# Tuning a minibinder against a Sphingopyxis MarR regulator

The target is a DNA-binding transcriptional regulator of the MarR family from Sphingopyxis, possibly just one domain of it. The site spans several helices and adjoining loops, faced by a two-helix binder of 64 residues.

Target sequence: MGQSSLAARDMNDRRSGKPEDFEHHVSTLILQLEELLAERPRIGGQSQTSLRPSPGTPRNDEYPPDHRIADLKSFPQGRAARARELIRQRQLRSQFLPPSLFGEPGWDMLLDLYAAHYQSKPVSVSSLCIASGVPATTALRAIETMEREGCLIRERDPSDKRRIFLRISEARRAELDAYFDQLGS

Starting binder: SGKYSHLSLSQWQEATISVIDEMLRLNAEKIKSVEESPDFDPEYHSYLLSFKRFLQSLKREVAQ

Predicted structure:
């Protein structure tokens, strides 16, 4: 049933260039890889500490009024830019301080998903693992935990069901909106 | 309780490394294609190099 290079002379793939066979093949292999990694046989039974369990609840009475209306006019780009700036600041720490002092892959992944949401950018498993800044097995395990805890969801591309992307969950997005609103006061 | 839960560690390592190696092969072909393109895309090229390093690191971790 190979149809990778023959793919879609029919109407679903008549773009100017070839379809991204690489992206499709890698997406399939990533799914298989995730299944395999979930089933690693254990020797010695060493368990890993969990990611951060739950977000804080925003404090409603601390929400300042109104200067943020101008920020709302630029909200999608402005919010992504704030998240990207925080990511840059966190990455900059390792240029000056020992990297072993830092390591919050769940937070860094959540920031990346949050920014991507407001940039309307798709996020693949591999790109999120790269964004996490931690070793690959740790990154993949963190993604699995975040999905289980309702921090991210997997979503099929509606135009191409072979492609799966990661999105921040609505609940975590709303919580990060409140968090960044507090930072702006 | 999954599809691969019956594998020994060495069988699991071999199967997992085989998937990683296939991805490395595809990634190398894509890197070559991008480097030979008249419309060279440096951001995509940098991504592909980062993905290569991610896969190589994962392979080392799996082999342990």
């Amino acid at each position: 049933m190979g149809q990778s290079s023959l793919a879609a002379r029919d109407m679903n793939d008549r773009r100017s260039g070839k379809p991204e066979d690489f992206e499709h093949h890698v997406s399939t292999l990533i799914l298989q890889l995730e299944e395999l990694l979930a089933e690693r046989p254990r020797i010695g039974g060493q368990s890993q500490t969990s990611l951060r369990p739950s977000p804080g609840t925003p404090r409603n009475d601390e929400y300042p009024p109104d200067h943020r209306i101008a920020d709302l006019k630029s909200f999608p780009q402005g919010r992504a830019a704030r998240a990207r700036e925080l990511i840059r600041q966190r990455q900059l720490r390792s240029q000056f301080l020992p990297p072993s002092l830092f390591g919050e892959p769940g937070w860094d992944m959540l920031l990346d998903l949050y920014a991507a949401h407001y940039q309307s950018k798709p996020v693949s498993v591999s790109s999120l693992c790269i964004a996490s800044g931690v070793p690959a097995t740790t990154a993949l395990r963190a993604i699995e935990t975040m999905e289980r805890e309702g921090c991210l969801i997997r979503e099929r591309d509606p135009s191409d069901k072979r492609r799966i992307f990661l999105r921040i969950s609505e609940a975590r997005r709303a919580e990060l909106d409140a968090y960044f609103d507090q930072l702006g006061s | 309780s999954g599809k691969y839960s019956h594998l020994s560690l060495s069988q699991w390592q071999e199967a997992t490394i085989s998937v990683i190696d296939e991805m490395l092969r595809l990634n190398a072909e894509k890197i070559k294609s991008v480097e030979e393109s008249p419309d060279f895309d440096p951001e995509y090229h940098s991504y592909l190099l980062s993905f290569k390093r991610f896969l190589q690191s994962l392979k080392r971790e799996v082999a342990q």

All structures and effects here are computed predictions for the interface, not measurements. Each design makes substitutions in the reference, meaning the best binder so far, and is compared with it.

## The second helix and its neighbors

Design 1 makes two substitutions in the second helix, Glu61 to Met and Val62 to Phe, and scores about level with the reference. Position 61 gives up a hydrogen bond to target Thr137 and lies against target Pro64 and Arg68, while Phe62 reaches target Leu37 and Pro64. The binder repositions, and the added nonpolar contact may only offset what is lost.

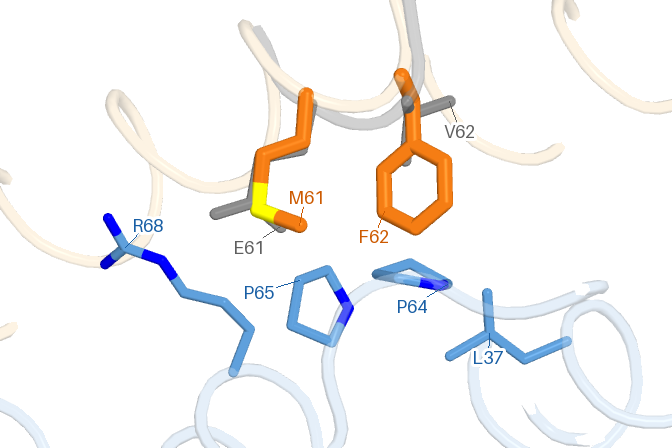
Glu61 to Met and Val62 to Phe near target Leu37, Pro64 and Arg68, with old side chains gray, new ones orange and target residues blue. Each close-up shows one of several predicted models, with close polar atoms joined by dashes; only those that persist from model to model count as bonds in the text.

Design 2 combines Leu9 to Ala, in the first helix, with Phe54 to His, in the second, and the predicted effect is neutral. Alanine only grazes target Ile43, which leucine rested against. As the pose moves, position 54 exchanges target Cys129 and Ala136 for Phe75, so a loss and a gain could be canceling.

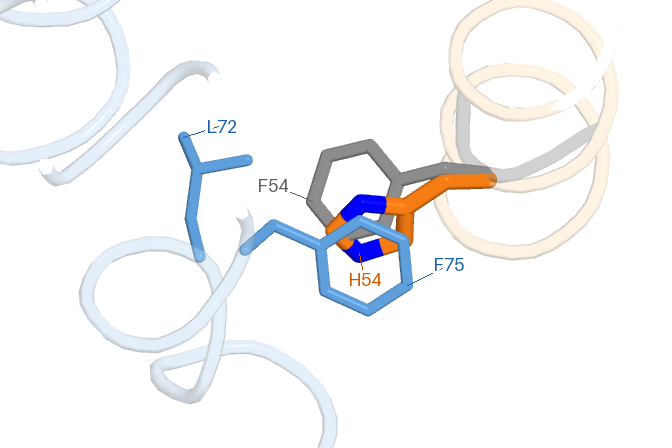
Phe54 to His, with target Leu72 and Phe75.

Design 3, with Ser1 to Glu and Phe54 to Leu, also performs much like the reference in silico. The binder's first residue has little contact either way, although its neighbor Gly2 loses a backbone hydrogen bond to target Glu39. Leu54 settles against target Leu72 and Phe75, chemically suitable company for it.

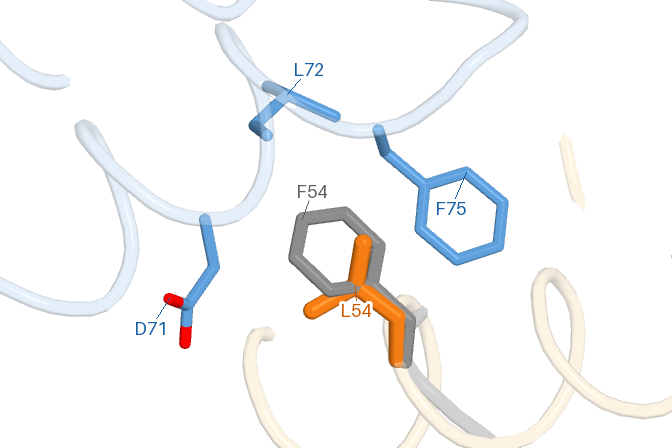
Phe54 to Leu, with target Asp71, Leu72 and Phe75.

Design 4 pairs Lys30 to His with Phe54 to Leu and is computed to make little difference. In the first helix, histidine keeps lysine's contact with target Phe22. Leu54 again moves to target Leu72 and Phe75, also meeting Asp71, which suggests some latitude at this position. The starting binder remains the reference.

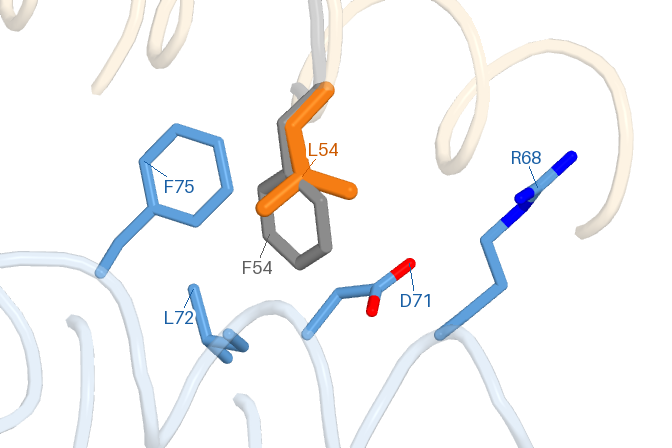
Phe54 to Leu, with target Arg68, Asp71, Leu72 and Phe75.

## The first helix and its flanking loops

Design 5 changes only Leu9 to Met, and it outperforms the reference in silico. Leucine contacts Ile43 in a target loop, whereas methionine spans both Pro41 and Ile43. Its longer, flexible chain probably follows this nonpolar surface more closely. This design becomes the reference.

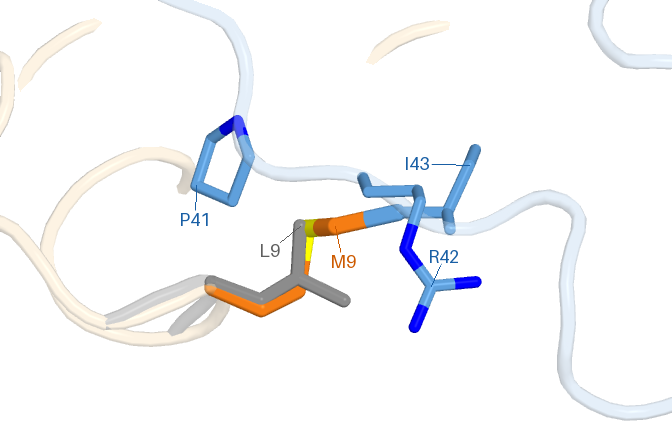
Leu9 to Met, with target Pro41, Arg42 and Ile43.

In design 6, Met23 to Tyr scores far below the reference. Methionine, midway along the first helix, fits against target Leu29, Ile30 and Leu33. Tyrosine gains target Val26 but loses Leu33, and a rigid ring with a polar tip seems poorly matched to this aliphatic surface.

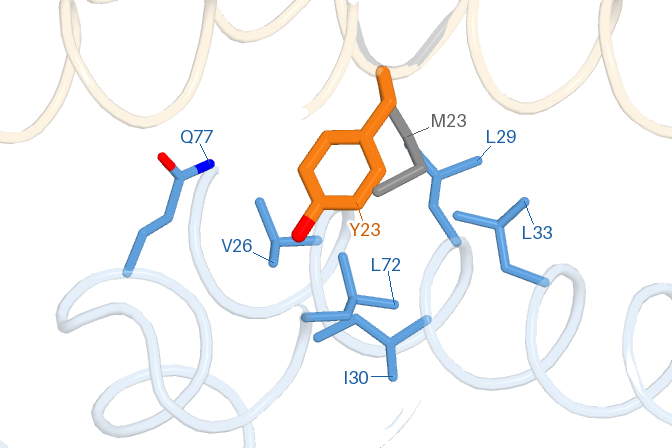
Met23 to Tyr, with target Val26, Leu29, Ile30 and Leu33.

Design 7 introduces Asn27 to Arg and Asp41 to Ser, with a negative predicted effect. Either residue at 27 merely brushes the area around target Phe22, and position 41, in the loop between the binder's helices, loses a faint contact with target Ser120. The pose moves, but these marginal contacts do not explain the decline.

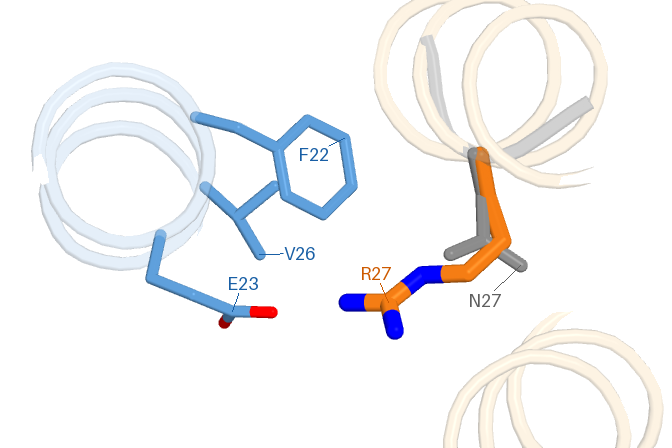
Asn27 to Arg, with target Phe22, Glu23 and Val26.

Design 8, Ser5 to Ala with Gln56 to Glu, is computed to be favorable. Position 5, in the N-terminal loop, keeps its backbone hydrogen bond to target Glu39, and position 56, in the second helix, has no lasting contact before or after. Elsewhere, binder Lys30 gains a salt bridge to target Glu23 and binder Leu58 meets target Leu33, while binder Lys3 loses its salt bridge to target Glu35. The benefit looks indirect, and both substitutions enter the reference.

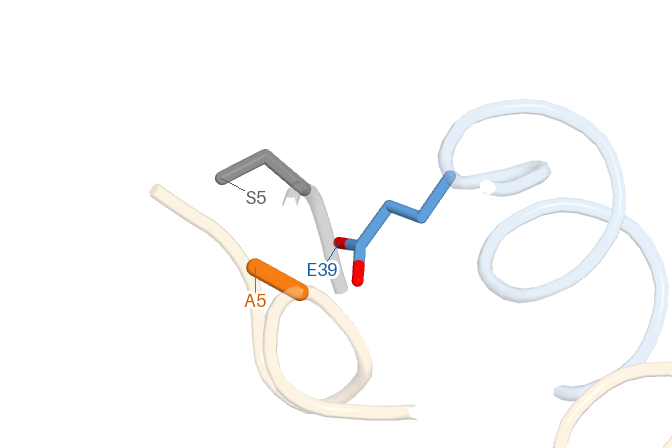
Ser5 to Ala, with target Glu39.

For design 9, Met9 to Phe is expected to hurt considerably. The ring keeps target Ile43 but loses Pro41, and nearby binder Trp12 parts from target Leu37. The new salt bridge from binder Lys30 goes too. A bulky, stiff side chain here may disturb how the whole helix sits.

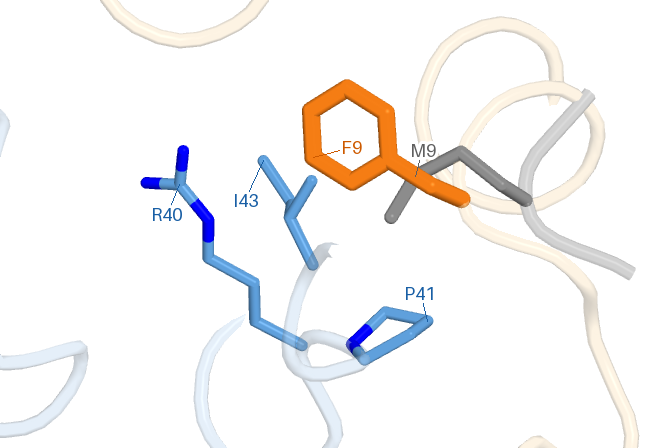
Met9 to Phe, with target Arg40, Pro41 and Ile43.

Design 10 shortens Glu22 to Ala and underperforms in silico. Glutamate lies against target His25 and Leu29, while alanine reaches only Leu29. A long side chain with a polar tip plausibly serves both neighbors, offering carbon to the leucine and a carboxylate to the histidine.

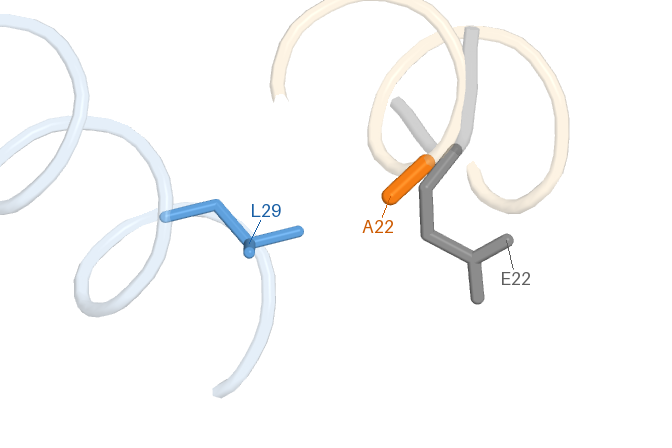
Glu22 to Ala, with target Leu29.

## The inward faces of both helices

The predicted effect of design 11, Phe51 to Val, is strongly negative. From the second helix, phenylalanine contacts target Ile30, Leu72, Phe75 and Gln77, whereas valine finds no stable partner. The binder moves, and its Tyr4 loses a hydrogen bond to target Gln32. Valine is apparently too short to fill this largely hydrophobic space.

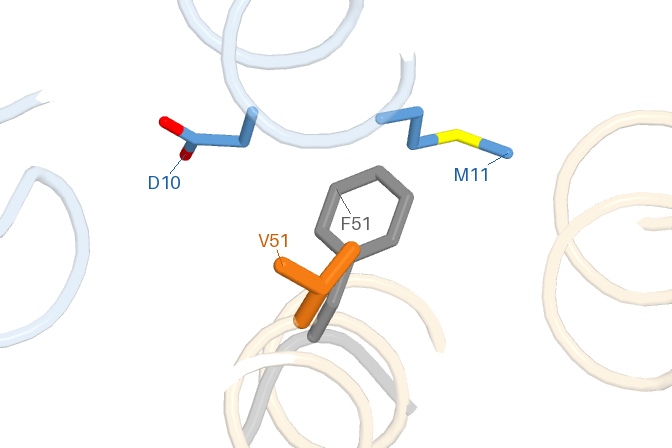
Phe51 to Val, with target Asp10 and Met11.

Design 12 carries Met9 to Val and Leu55 to Tyr, and scores well below the reference. Valine still meets target Pro41 and Ile43, and Tyr55 makes fuller contact with target Leu33 than leucine did. However, the pose changes, and binder Val19 loses target Leu36 while binder Lys30 loses its salt bridge. Either substitution could be responsible.

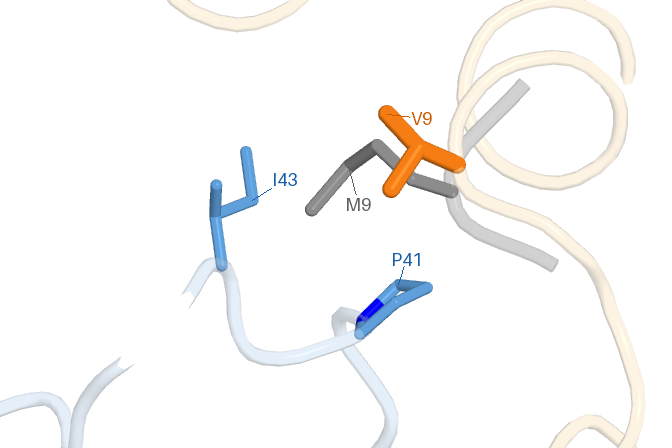
Met9 to Val, with target Pro41 and Ile43.

Design 13, Thr16 to Ile, is computed to be highly unfavorable. Threonine, in the first helix, only skims target Leu33, Leu36 and Leu37, and isoleucine engages them properly. Yet the binder is displaced, separating its Val19 from target Leu36 and its Leu26 from target Val26. The extra bulk may act as a wedge, costing more along the helix than it gains locally.

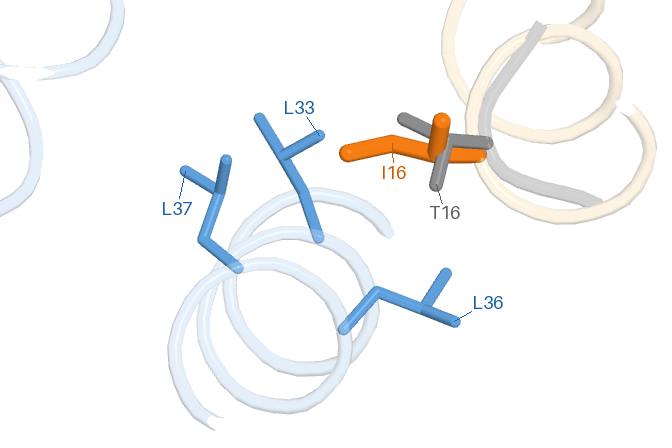
Thr16 to Ile, with target Leu33, Leu36 and Leu37.

## Around the rim of the site

Design 14 changes Tyr47 to Asp and Glu61 to Asp, both in the second helix, and scores above the reference. Position 47 stays against target Pro76, so that contact needs no ring. The shorter acid at 61 switches its salt bridge from target Arg68 to Arg40. Neither substitution is tested alone, and both are carried forward.

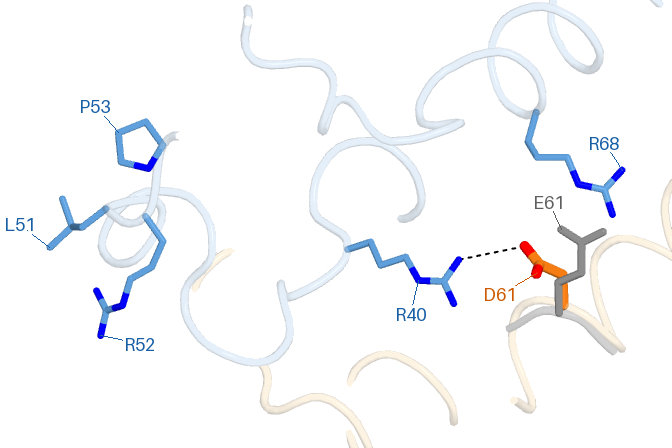
Glu61 to Asp, with target Arg40 and Arg68.

Design 15, Tyr4 to Phe with Phe51 to Tyr, underperforms by a wide margin in silico. Removing the hydroxyl at 4 costs the hydrogen bond to target Gln32, though the ring's other contacts survive. Adding one at 51 creates a hydrogen bond to the backbone of target Leu72, but the ring trades target Leu72 and Gln77 for Pro76. Binder Met23 and Leu58 also lose hydrophobic contacts, and the two substitutions' effects cannot be separated.

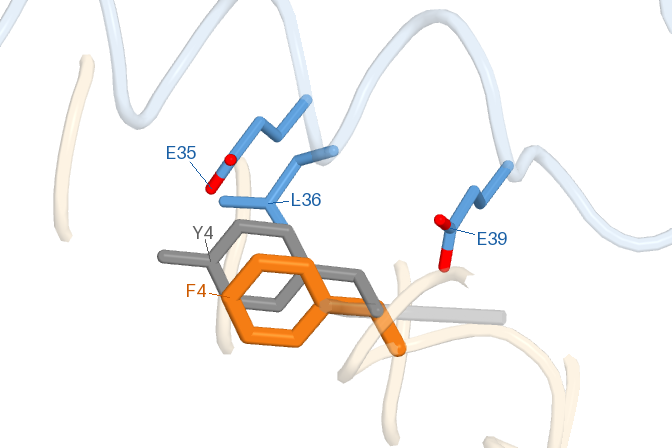
Tyr4 to Phe, with target Glu35, Leu36 and Glu39.

Design 16 reverts Met9 to Leu and Asp61 to Glu, with essentially no predicted effect. Leucine only brushes the target loop at Arg40 and Pro41, while glutamate returns to target Arg68, adding close packing to its salt bridge. The changes may compensate, or methionine may matter less in this background. The reference stays.

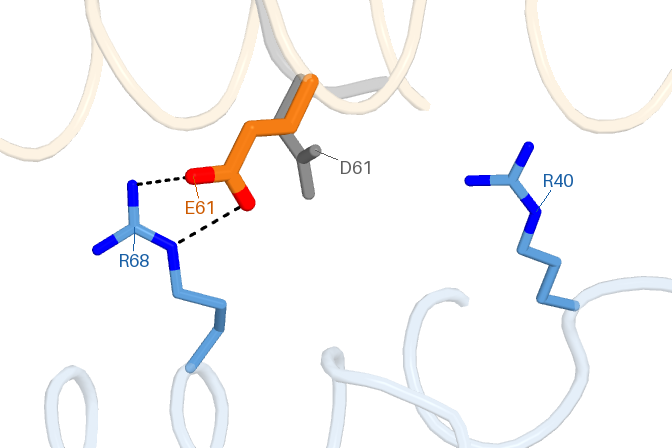
Asp61 to Glu, with target Arg40 and Arg68.

Design 17 makes Trp12 to Met and Leu26 to Lys, both in the first helix, and is expected to hurt severely. In the reference, tryptophan hydrogen-bonds to the backbone of target Leu36 and lies against Leu36, Leu37, Arg40 and Pro41, while binder Leu26 meets target Phe22, His25 and Val26. The variant cannot be placed reliably. Losing the indole or putting a charge on a nonpolar patch could each explain that.

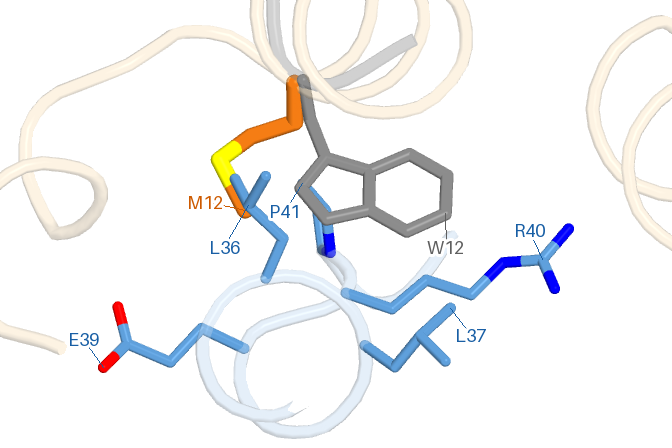
Trp12 to Met, overlaid on the reference pose, with target Leu36, Leu37, Arg40 and Pro41.

## The interface as a whole

The best binder is design 14, carrying Ser5 to Ala, Leu9 to Met, Tyr47 to Asp, Gln56 to Glu and Glu61 to Asp. It far outperforms the start in silico, and its interface is predicted with confidence.

Final binder: SGKYAHLSMSQWQEATISVIDEMLRLNAEKIKSVEESPDFDPEYHSDLLSFKRFLESLKRDVAQ

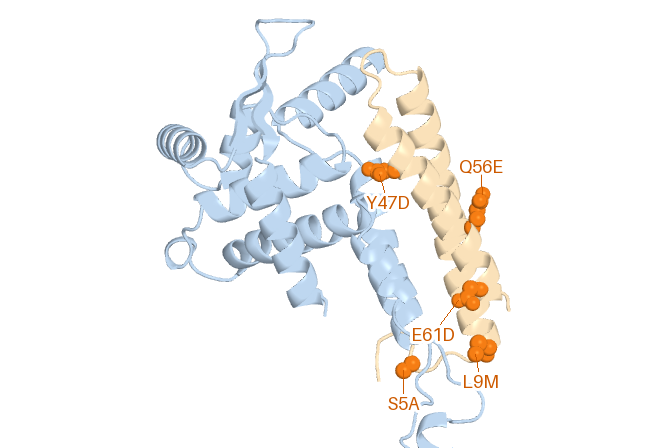
The final complex, with the target pale blue, the binder pale orange and side chains that differ from the start as orange spheres.

The predictions favor a closely fitted hydrophobic face along the target helix running from Phe22 to Leu37, supplied by binder Trp12, Val19, Ile20, Met23 and Leu26. On the binder's second helix, they favor phenylalanine at 51 against target Leu72 and Phe75, while 54 appears more tolerant. Flexible methionine suits binder position 9, although leucine keeps pace when paired with Glu61.

Around that core, the favored model has binder Tyr4 bonding to target Gln32, the binder's N-terminal backbone to target Glu39, binder Glu22 to target His25 and binder Lys30 to target Glu23. An acid at binder position 61 can pair with target Arg40 or Arg68.

The predictions argue against aromatic rings at binder positions 9 and 23, extra bulk at 16, and shortening 22 or 51. They also caution against replacing Trp12 and Leu26 together, or swapping the aromatic residues at 4 and 51. An added contact is worth judging by whether the rest of the binder stays seated.